The target is the signal transduction histidine kinase dimerisation/phosphoacceptor domain-containing protein from unclassified Acidobacteriota.

Target sequence: MKPSKQIVKNTLAEERSEQPEDPVRQLCHEISGPLTSILVHCDLLLENASAPDARQRLVAIQGEALRISRSLRAASQN

Starting nanobody, numbered sequentially along the chain: QVQLVESGGGLVQAGGSLRLSCAASGNIYNVLSMGWYRQTPGSQRELVATIPSDEDDPAGNTNYVDSVKGRFTISGDNAKNTVYLQMSSLKPEDTAVYYCNLLVDLPEEDTFRVYWGQGTQVTVSS

A model of the two together, with the target as the first chain:
Amino acid sequence: MKPSKQIVKNTLAEERSEQPEDPVRQLCHEISGPLTSILVHCDLLLENASAPDARQRLVAIQGEALRISRSLRAASQN
Amino acid sequence: QVQLVESGGGLVQAGGSLRLSCAASGNIYNVLSMGWYRQTPGSQRELVATIPSDEDDPAGNTNYVDSVKGRFTISGDNAKNTVYLQMSSLKPEDTAVYYCNLLVDLPEEDTFRVYWGQGTQVTVSS
């Protein structure tokens, strides 16, 4: 009694139309969330970190994440 | 100076729903994201969900912690500088103080800043 596929031809999904959003812009949006989360987590960790090496690494990670975030925003604007 | 005002918290039974709101006001520019974090006593503040400043992402995937995927939905209204968290199928484990944040880029200082609200309590009873 397995139902047959009803999904016949109306699923022209991938080639259906010019995408409502540019794939590059979509990718930038998908990366931005995790990246800003990284910025916030590093900031929270720096509130409690006292070891100089750990602080230096966290600051470096923040700097790289911020630079990437700025690049993503520039790429998604046009 | 930026101010975040949360609302919508409260007491709800397991399986219930709540909608949190966070309105940002003040001199707001260069926003990277808005989001929700939560904290229980004795624990660190943890990510719940974030949405980039372009909140109308048609892909639908914002950054969620695994434990809330499929149950919580973050959305935003950039015209009002407001972020929302729709919470459904609530569990006692979701009990926490929920904090809204706003992440702002400061390119002149080559840094960024995080603004936090005061938090709103969500309590889920069994």
């Amino acid at each position: 009694m397995k139902p047959s596929k009803q999904i016949v031809k109306n699923t022209l999904a991938e080639e259906r139309s010019e995408q409502p959003e540019d794939p590059v812009r979509q990718l930038c949006h998908e990366i931005s969330g995790p990246l800003t989360s990284i910025l916030v987590h590093c900031d929270l960790l720096l509130e409690n970190a006292s070891a100089p090496d750990a602080r230096q690494r966290l600051v470096a990670i923040q700097g790289e994440a911020l630079r990437i975030s700025r690049s993503l925003r520039a790429a998604s604007q046009n | 100076q930026v101010q975040l005002v949360e609302s919508g918290g409260g007491l709800v039974q397991a399986g219930g729903s709540l909608r949190l709101s966070c309105a940002a006001s003040g001199n707001i520019y260069n926003v990277l994201s808005m989001g929700w974090y939560r904290q229980t006593p004795g624990s660190q503040r943890e990510l719940v969900a974030t949405i980039p400043s372009d909140e109308d992402d048609p892909a639908g995937n914002t950054n969620y912690v695994d434990s809330v995927k499929g149950r919580f939905t973050i959305s935003g209204d950039n015209a009002k500088n407001t972020v929302y968290l729709q919470m459904s199928s609530l569990k006692p484990e979701d009990t926490a103080v929920y904090y809204c944040n706003l992440l702002v880029d400061l390119p002149e200082e080559d840094t960024f800043r995080v603004y936090w609200g005061q938090g709103t309590q969500v309590t889920v009873s069994s």

All structures and effects on binding described here come from computed models of the complex, not from measurement.

The first trial makes the edit P107→M in the binder's CDR3. With it installed, the nanobody is predicted to be an equivalent binder. Proline and methionine both only graze target R70, and although binder L103 gains contact with target V40, the starting design remains the current lead.

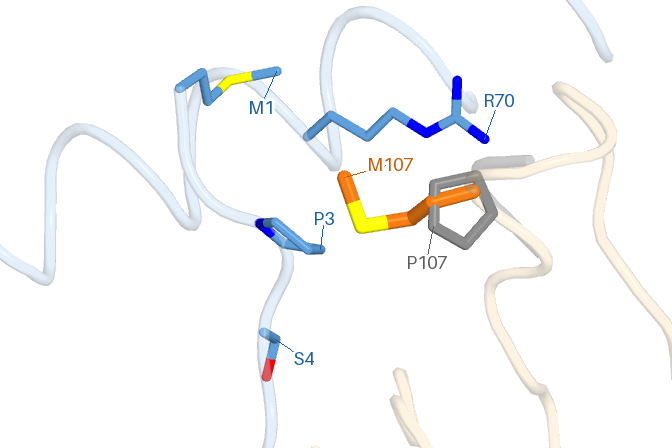
P107→M near target M1, P3, S4 and R70, with the old side chain gray, the new one orange and target residues blue. The close-ups each come from a single predicted structure, whose polar contacts are dashed; a bond that most other predictions lack is treated as absent in the text.

Predicted affinity for the L106→D variant stays about the same. This CDR3 position skims target R70 before and after, and the new carboxylate forms no salt bridge with it. Binder S53 gains hydrogen bonds to the backbone of target Q6 and I7, without evident benefit.

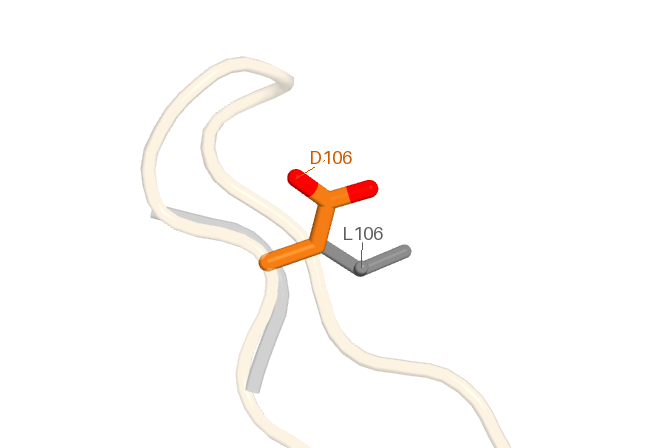
L106→D, with no target residue near enough to be drawn.

Per the model, D54→E in CDR2 probably leaves recognition of the target intact. The aspartate lies against target H29 and hydrogen-bonds to it, whereas the longer glutamate rests on target K9. Binder D57 also loses its proximity to the like-charged target E21, so gains and losses may cancel.

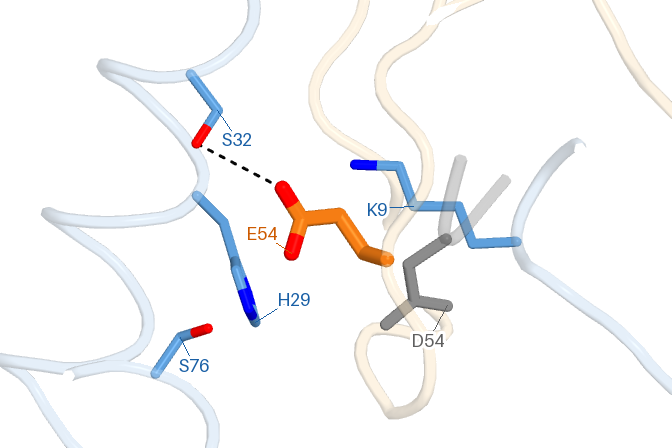
D54→E with target K9, H29, S32 and S76.

With D105→Y installed in CDR3, the nanobody is expected to be a far inferior binder. The aspartate lies against target R70 and forms a salt bridge with it. Tyrosine removes the charge and adds bulk, either of which could be responsible, but the variant has no reliable modelled pose from which to read new contacts.

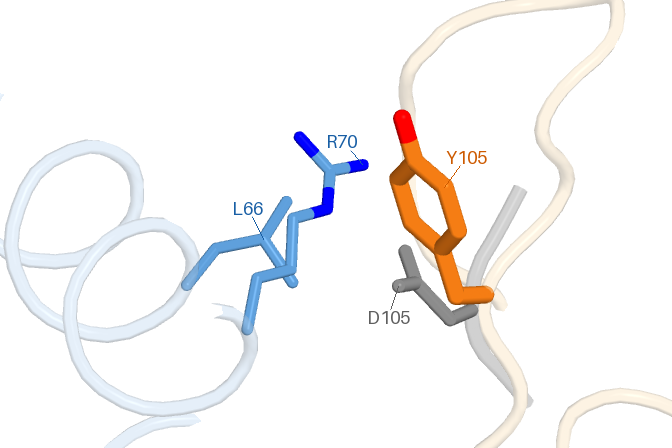
D105→Y laid onto the earlier design's pose, with target L66 and R70.

The next trial combines S33→T, P58→N and D105→Y, and predicted affinity goes down sharply. In the current lead, CDR1 residue S33 touches target T36, while CDR2 residue P58 has no consistent partner. Again the model cannot place the binder with confidence. D105→Y does similar damage alone, so little can be learned about the other edits.

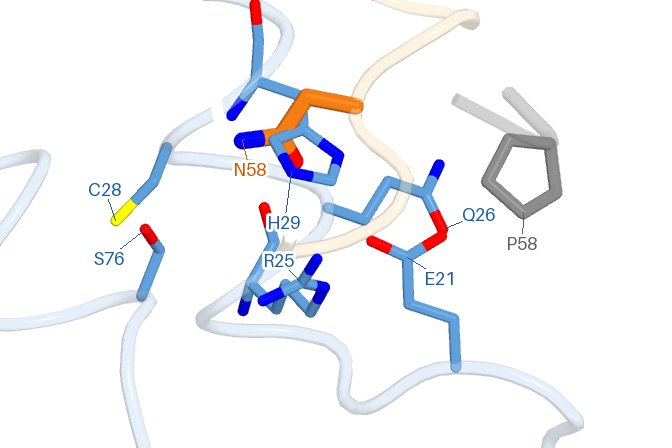
P58→N laid onto the earlier design's pose, with target residues including E21, R25 and H29.

In the model, F112→K in CDR3 probably impairs recognition. Phenylalanine sits on target L39, Q62 and L66, a largely nonpolar helical surface. Lysine keeps Q62 and L66 and forms a salt bridge with target D43, but leaves L39. The new ion pair apparently cannot repay the loss of a broad aromatic face.

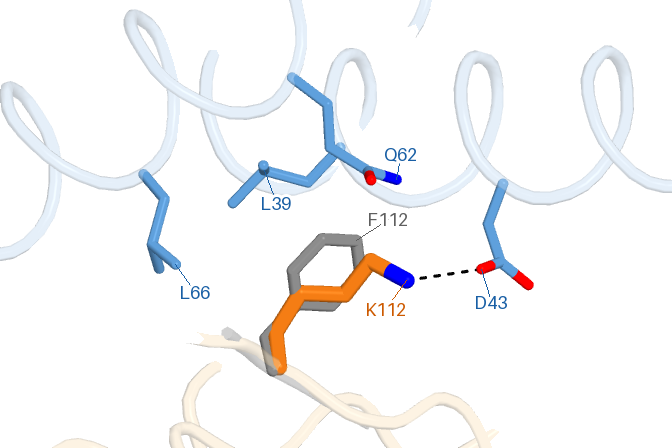
F112→K with target L39, D43, Q62 and L66.

With D105→G installed, the design is predicted to be an inferior binder. Glycine gives up the salt bridge to target R70 and makes no lasting contact. The pose moves, binder L32 leaves target R73, and binder D54 loses its hydrogen bond to target H29. Since both a tiny and a bulky replacement do harm, the aspartate's charge is probably what matters.

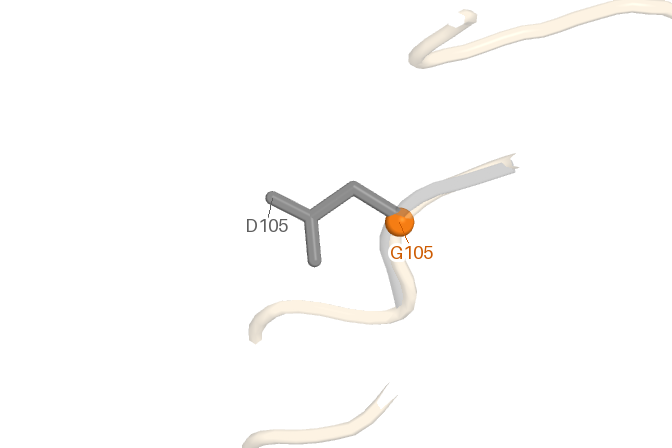
D105→G, with no target residue close enough to appear.

Computed affinity for the CDR1 variant L32→F is essentially unchanged. Leucine touches target R73, and the larger ring extends this contact to target L66 and S69. Binder V114 also settles against target V40. The contacts do not explain why this extra coverage brings no gain.

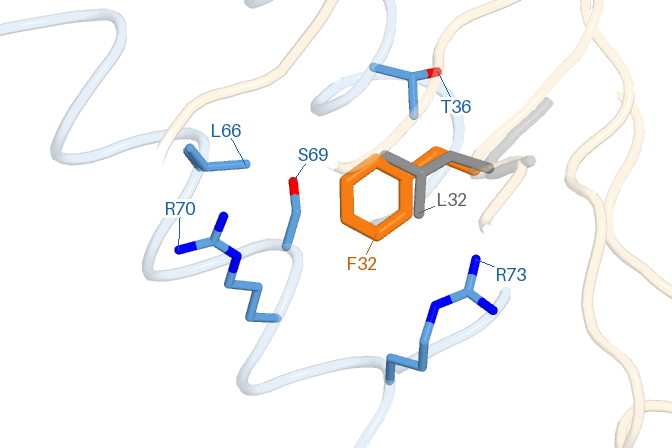
L32→F with target T36, L66, S69, R70 and R73.

Per the model, P58→A, D110→T and V114→A together probably impair recognition. Position 58 has no regular partner either way. In CDR3, threonine replaces the salt bridge from D110 to target R70 with a glancing contact, and A114 loses valine's faint touch on target V40. Binder D54 and D57 lose their hydrogen bonds to target H29, although binder N61 gains one and D105 pairs with target R73. The lost bridge is a plausible cause, but this trial does not isolate it.

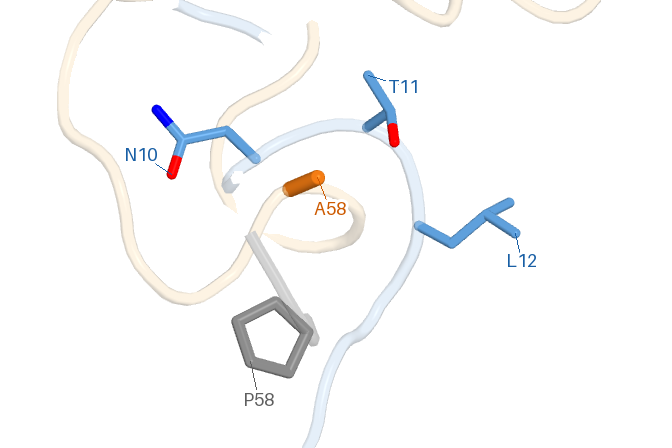
P58→A with target N10, T11 and L12.

With V31→A, P52→Y and P58→K installed, the nanobody should prove an equivalent binder, by prediction. In CDR1, A31 meets target I7 and makes a backbone hydrogen bond with target R73, which valine only brushes. In CDR2, Y52 extends proline's contact with target S32 to G33. However, K58 brings positive charge near target R25, and binder D57 leaves target H29, possibly offsetting the gains.

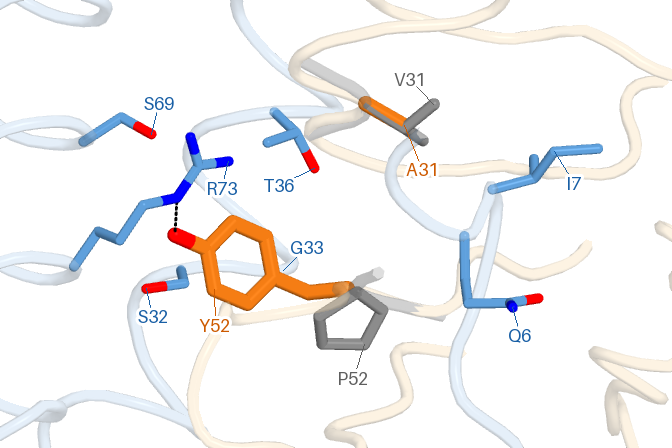
P52→Y and V31→A with target residues including I7, S32, G33 and R73.

Predicted affinity for the D110→Y variant goes down. The salt bridge to target R70 disappears, and the ring only skims target L66 and R70. Because this edit is made alone, it supports the inference that R70 is best met by carboxylates at both binder positions 105 and 110.

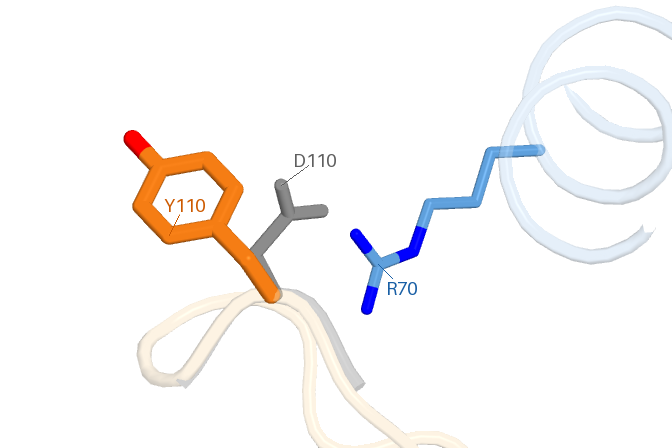
D110→Y with target R70.

According to the model, S33→R, D54→N and P58→A together probably weaken recognition. R33 keeps serine's contact with target T36 and adds a hydrogen bond to target S32. N54 abandons target H29 and scarcely reaches target Q6, while A58 stays unengaged. The binder moves, and its L103 comes off target L39. A long arginine may fit poorly here, though the edits cannot be separated.

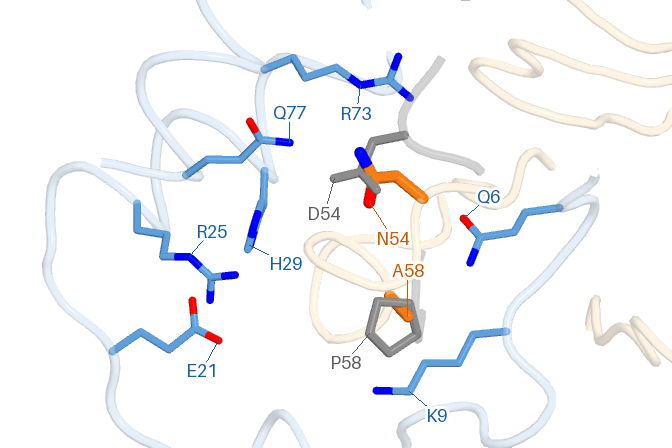
D54→N and P58→A with target residues including Q6, K9, R25 and H29.

With L103→V installed in CDR3, the design is predicted to be a superior binder. Leucine presses on target T36 and L39, whereas the shorter valine only lightly touches target L39 and V40. Less contact does not by itself explain a gain, but a compact side chain may let neighbouring residues sit more comfortably against the helix. This variant becomes the current lead.

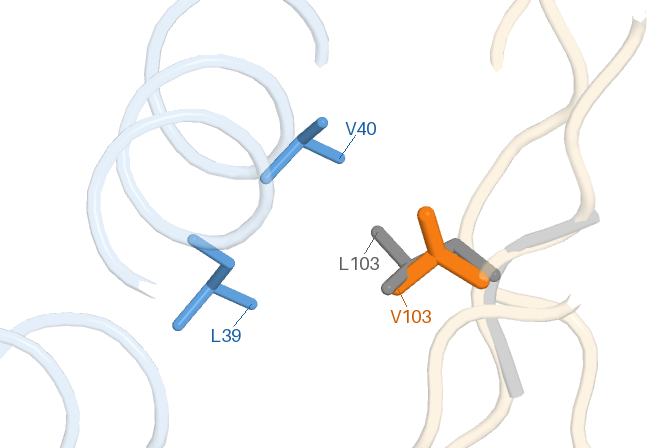
L103→V with target L39 and V40.

For the variant carrying S33→R, F112→D and V114→P, expected affinity falls steeply. In the current lead, binder S33 hydrogen-bonds to target T36, F112 covers target L39, Q62 and L66, and V114 rests on target D43. No dependable pose emerges for the variant. A carboxylate on a nonpolar patch near D43, a backbone-restricting proline and a bulky arginine could each contribute.

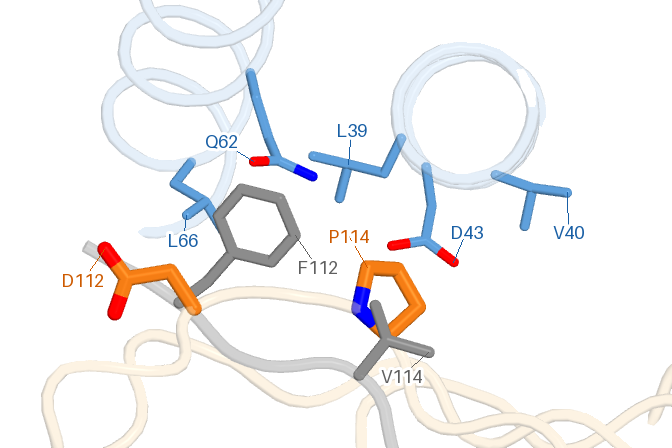
F112→D and V114→P with target L39, V40, D43, Q62 and L66.

Per the model, Y29→F, P107→D and D110→S together probably impair recognition. CDR1 position 29 only brushes the target's N-terminal stretch with either ring. S110 gives up the salt bridge to target R70, and D107 comes too lightly into contact to replace it. Backbone hydrogen bonds from binder V31 to target R73 and binder T111 to target R70 also vanish. The result fits the other losses of D110, though that edit is not isolated here.

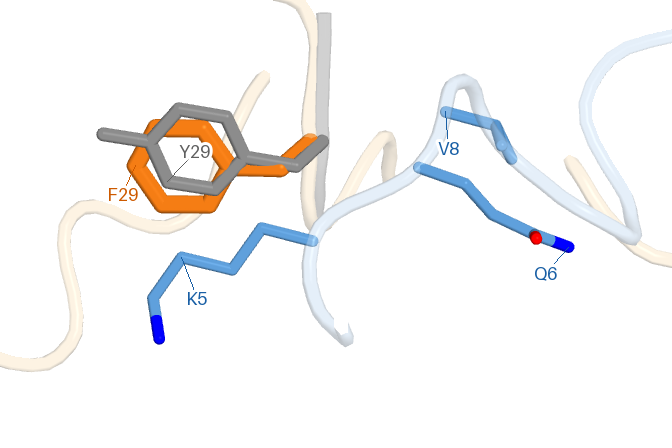
Y29→F with target K5, Q6 and V8.

With V103→Y installed, the model expects an inferior binder. Where valine makes slight contact, tyrosine lies firmly on target L39 and V40 and hydrogen-bonds to target D43. Yet the pose changes, binder L32 and S33 lose interactions with target T36, and binder V31 loses its backbone bond to target R73. Valine outperforms both leucine and tyrosine, suggesting that bulk here is paid for elsewhere in the interface.

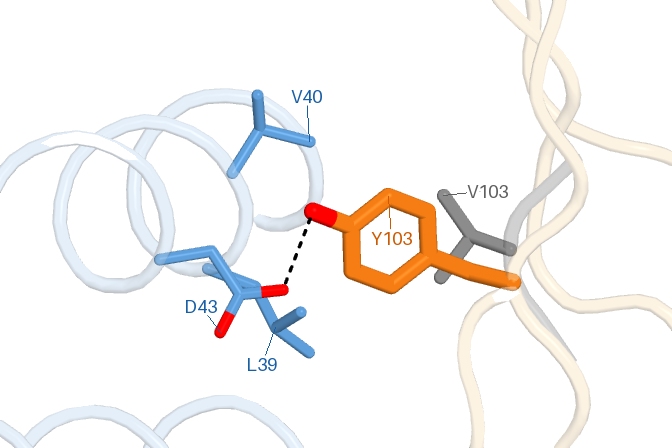
V103→Y with target L39, V40 and D43.

Predicted affinity goes up when L32→I, P107→M and F112→Y are combined. Y112 keeps the aromatic contact with target L39, Q62 and L66, and adds hydrogen bonds to Q62 and the backbone of L39. Position 32 moves from target T36 to R73, while M107 still only grazes target R70. Binder D105 gains a salt bridge to target R73, although binder D56 loses one to target R25. The tyrosine hydroxyl is an attractive explanation, and P107→M is neutral on the starting design, but no edit can take sole credit. All three join V103 in the current lead.

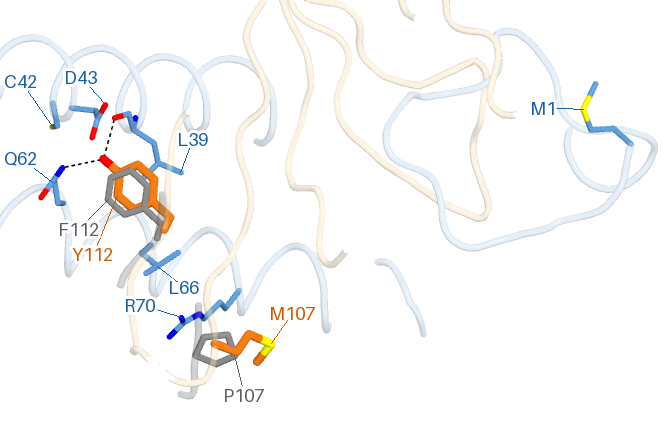
F112→Y and P107→M with target residues including L39, Q62, L66 and R70.

In the model, V31→I, P52→D and S53→G together probably leave recognition intact. I31 adds target Q6 to valine's contact with target I7. In CDR2, D52 and G53 remain marginal, like the residues they replace, brushing target S32 and target Q6 and K9, respectively. Binder D54 loses its hydrogen bond to target H29, and the edits are not kept.

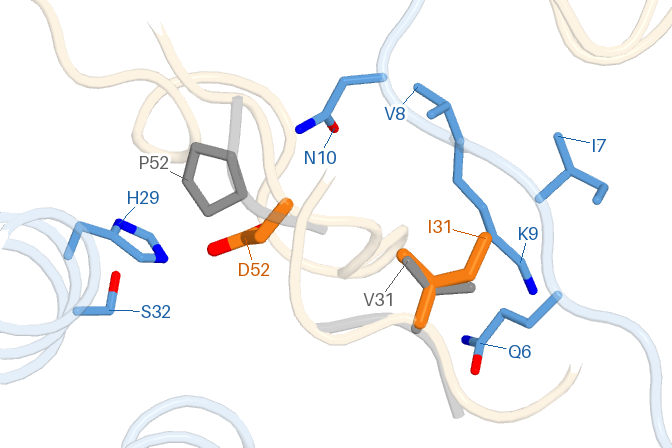
V31→I and P52→D with target residues including Q6, I7, H29 and S32.

With S33→A installed, the nanobody is predicted to be a superior binder. Both residues sit against target T36, but in the current lead the serine no longer hydrogen-bonds to it, so removing the hydroxyl may cost little and ease a close fit. The pose adjusts, bringing binder T50 onto target G33 and binder P52 onto target S32, while binder D57 leaves target H29. The edit is kept.

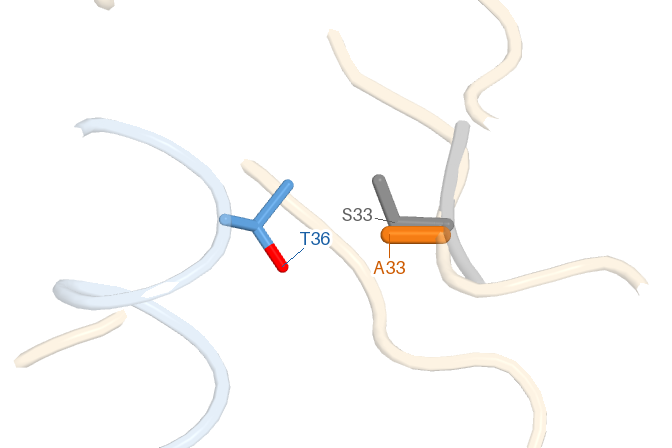
S33→A with target T36.

The best design overall carries L32→I, S33→A, L103→V, P107→M and F112→Y. It is predicted to bind far better than the starting nanobody, and its interface is modelled with confidence.

Final sequence: QVQLVESGGGLVQAGGSLRLSCAASGNIYNVIAMGWYRQTPGSQRELVATIPSDEDDPAGNTNYVDSVKGRFTISGDNAKNTVYLQMSSLKPEDTAVYYCNLVVDLMEEDTYRVYWGQGTQVTVSS

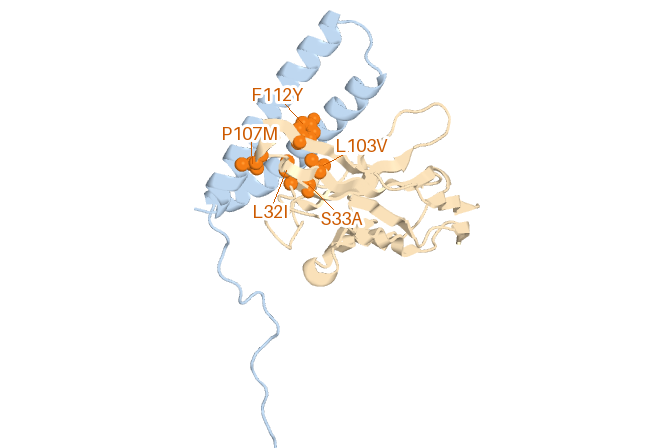
The final complex, with the target pale blue, the binder pale orange and the side chains that differ from the start as orange spheres.

The predictions favor a binder that meets the target's basic patch with acids and its nonpolar helical face with well-fitted hydrophobic groups. Binder D105 pairs with target R70 and R73, and D110 with R70, and every variant lacking either aspartate fares worse. Position 112 is best served by an aromatic ring over target L39, Q62 and L66, with tyrosine also offering hydrogen bonds. Binder Y37, V114 and W116 cover target V40, with V114 extending to D43 and W116 to L44.

Near target T36, L39 and V40, the models prefer compact side chains: alanine at binder position 33 and valine at 103. Binder T50, P52, D54, E55 and T62 line the target stretch from H29 to P34, although changes at 52 and 54 can be tolerated, as can those at the peripheral positions 106 and 107. The predictions argue against removing the CDR3 aspartates at 105 and 110, putting charge at 112, or adding bulk at 103 and possibly 33, even when the new side chain makes contacts of its own.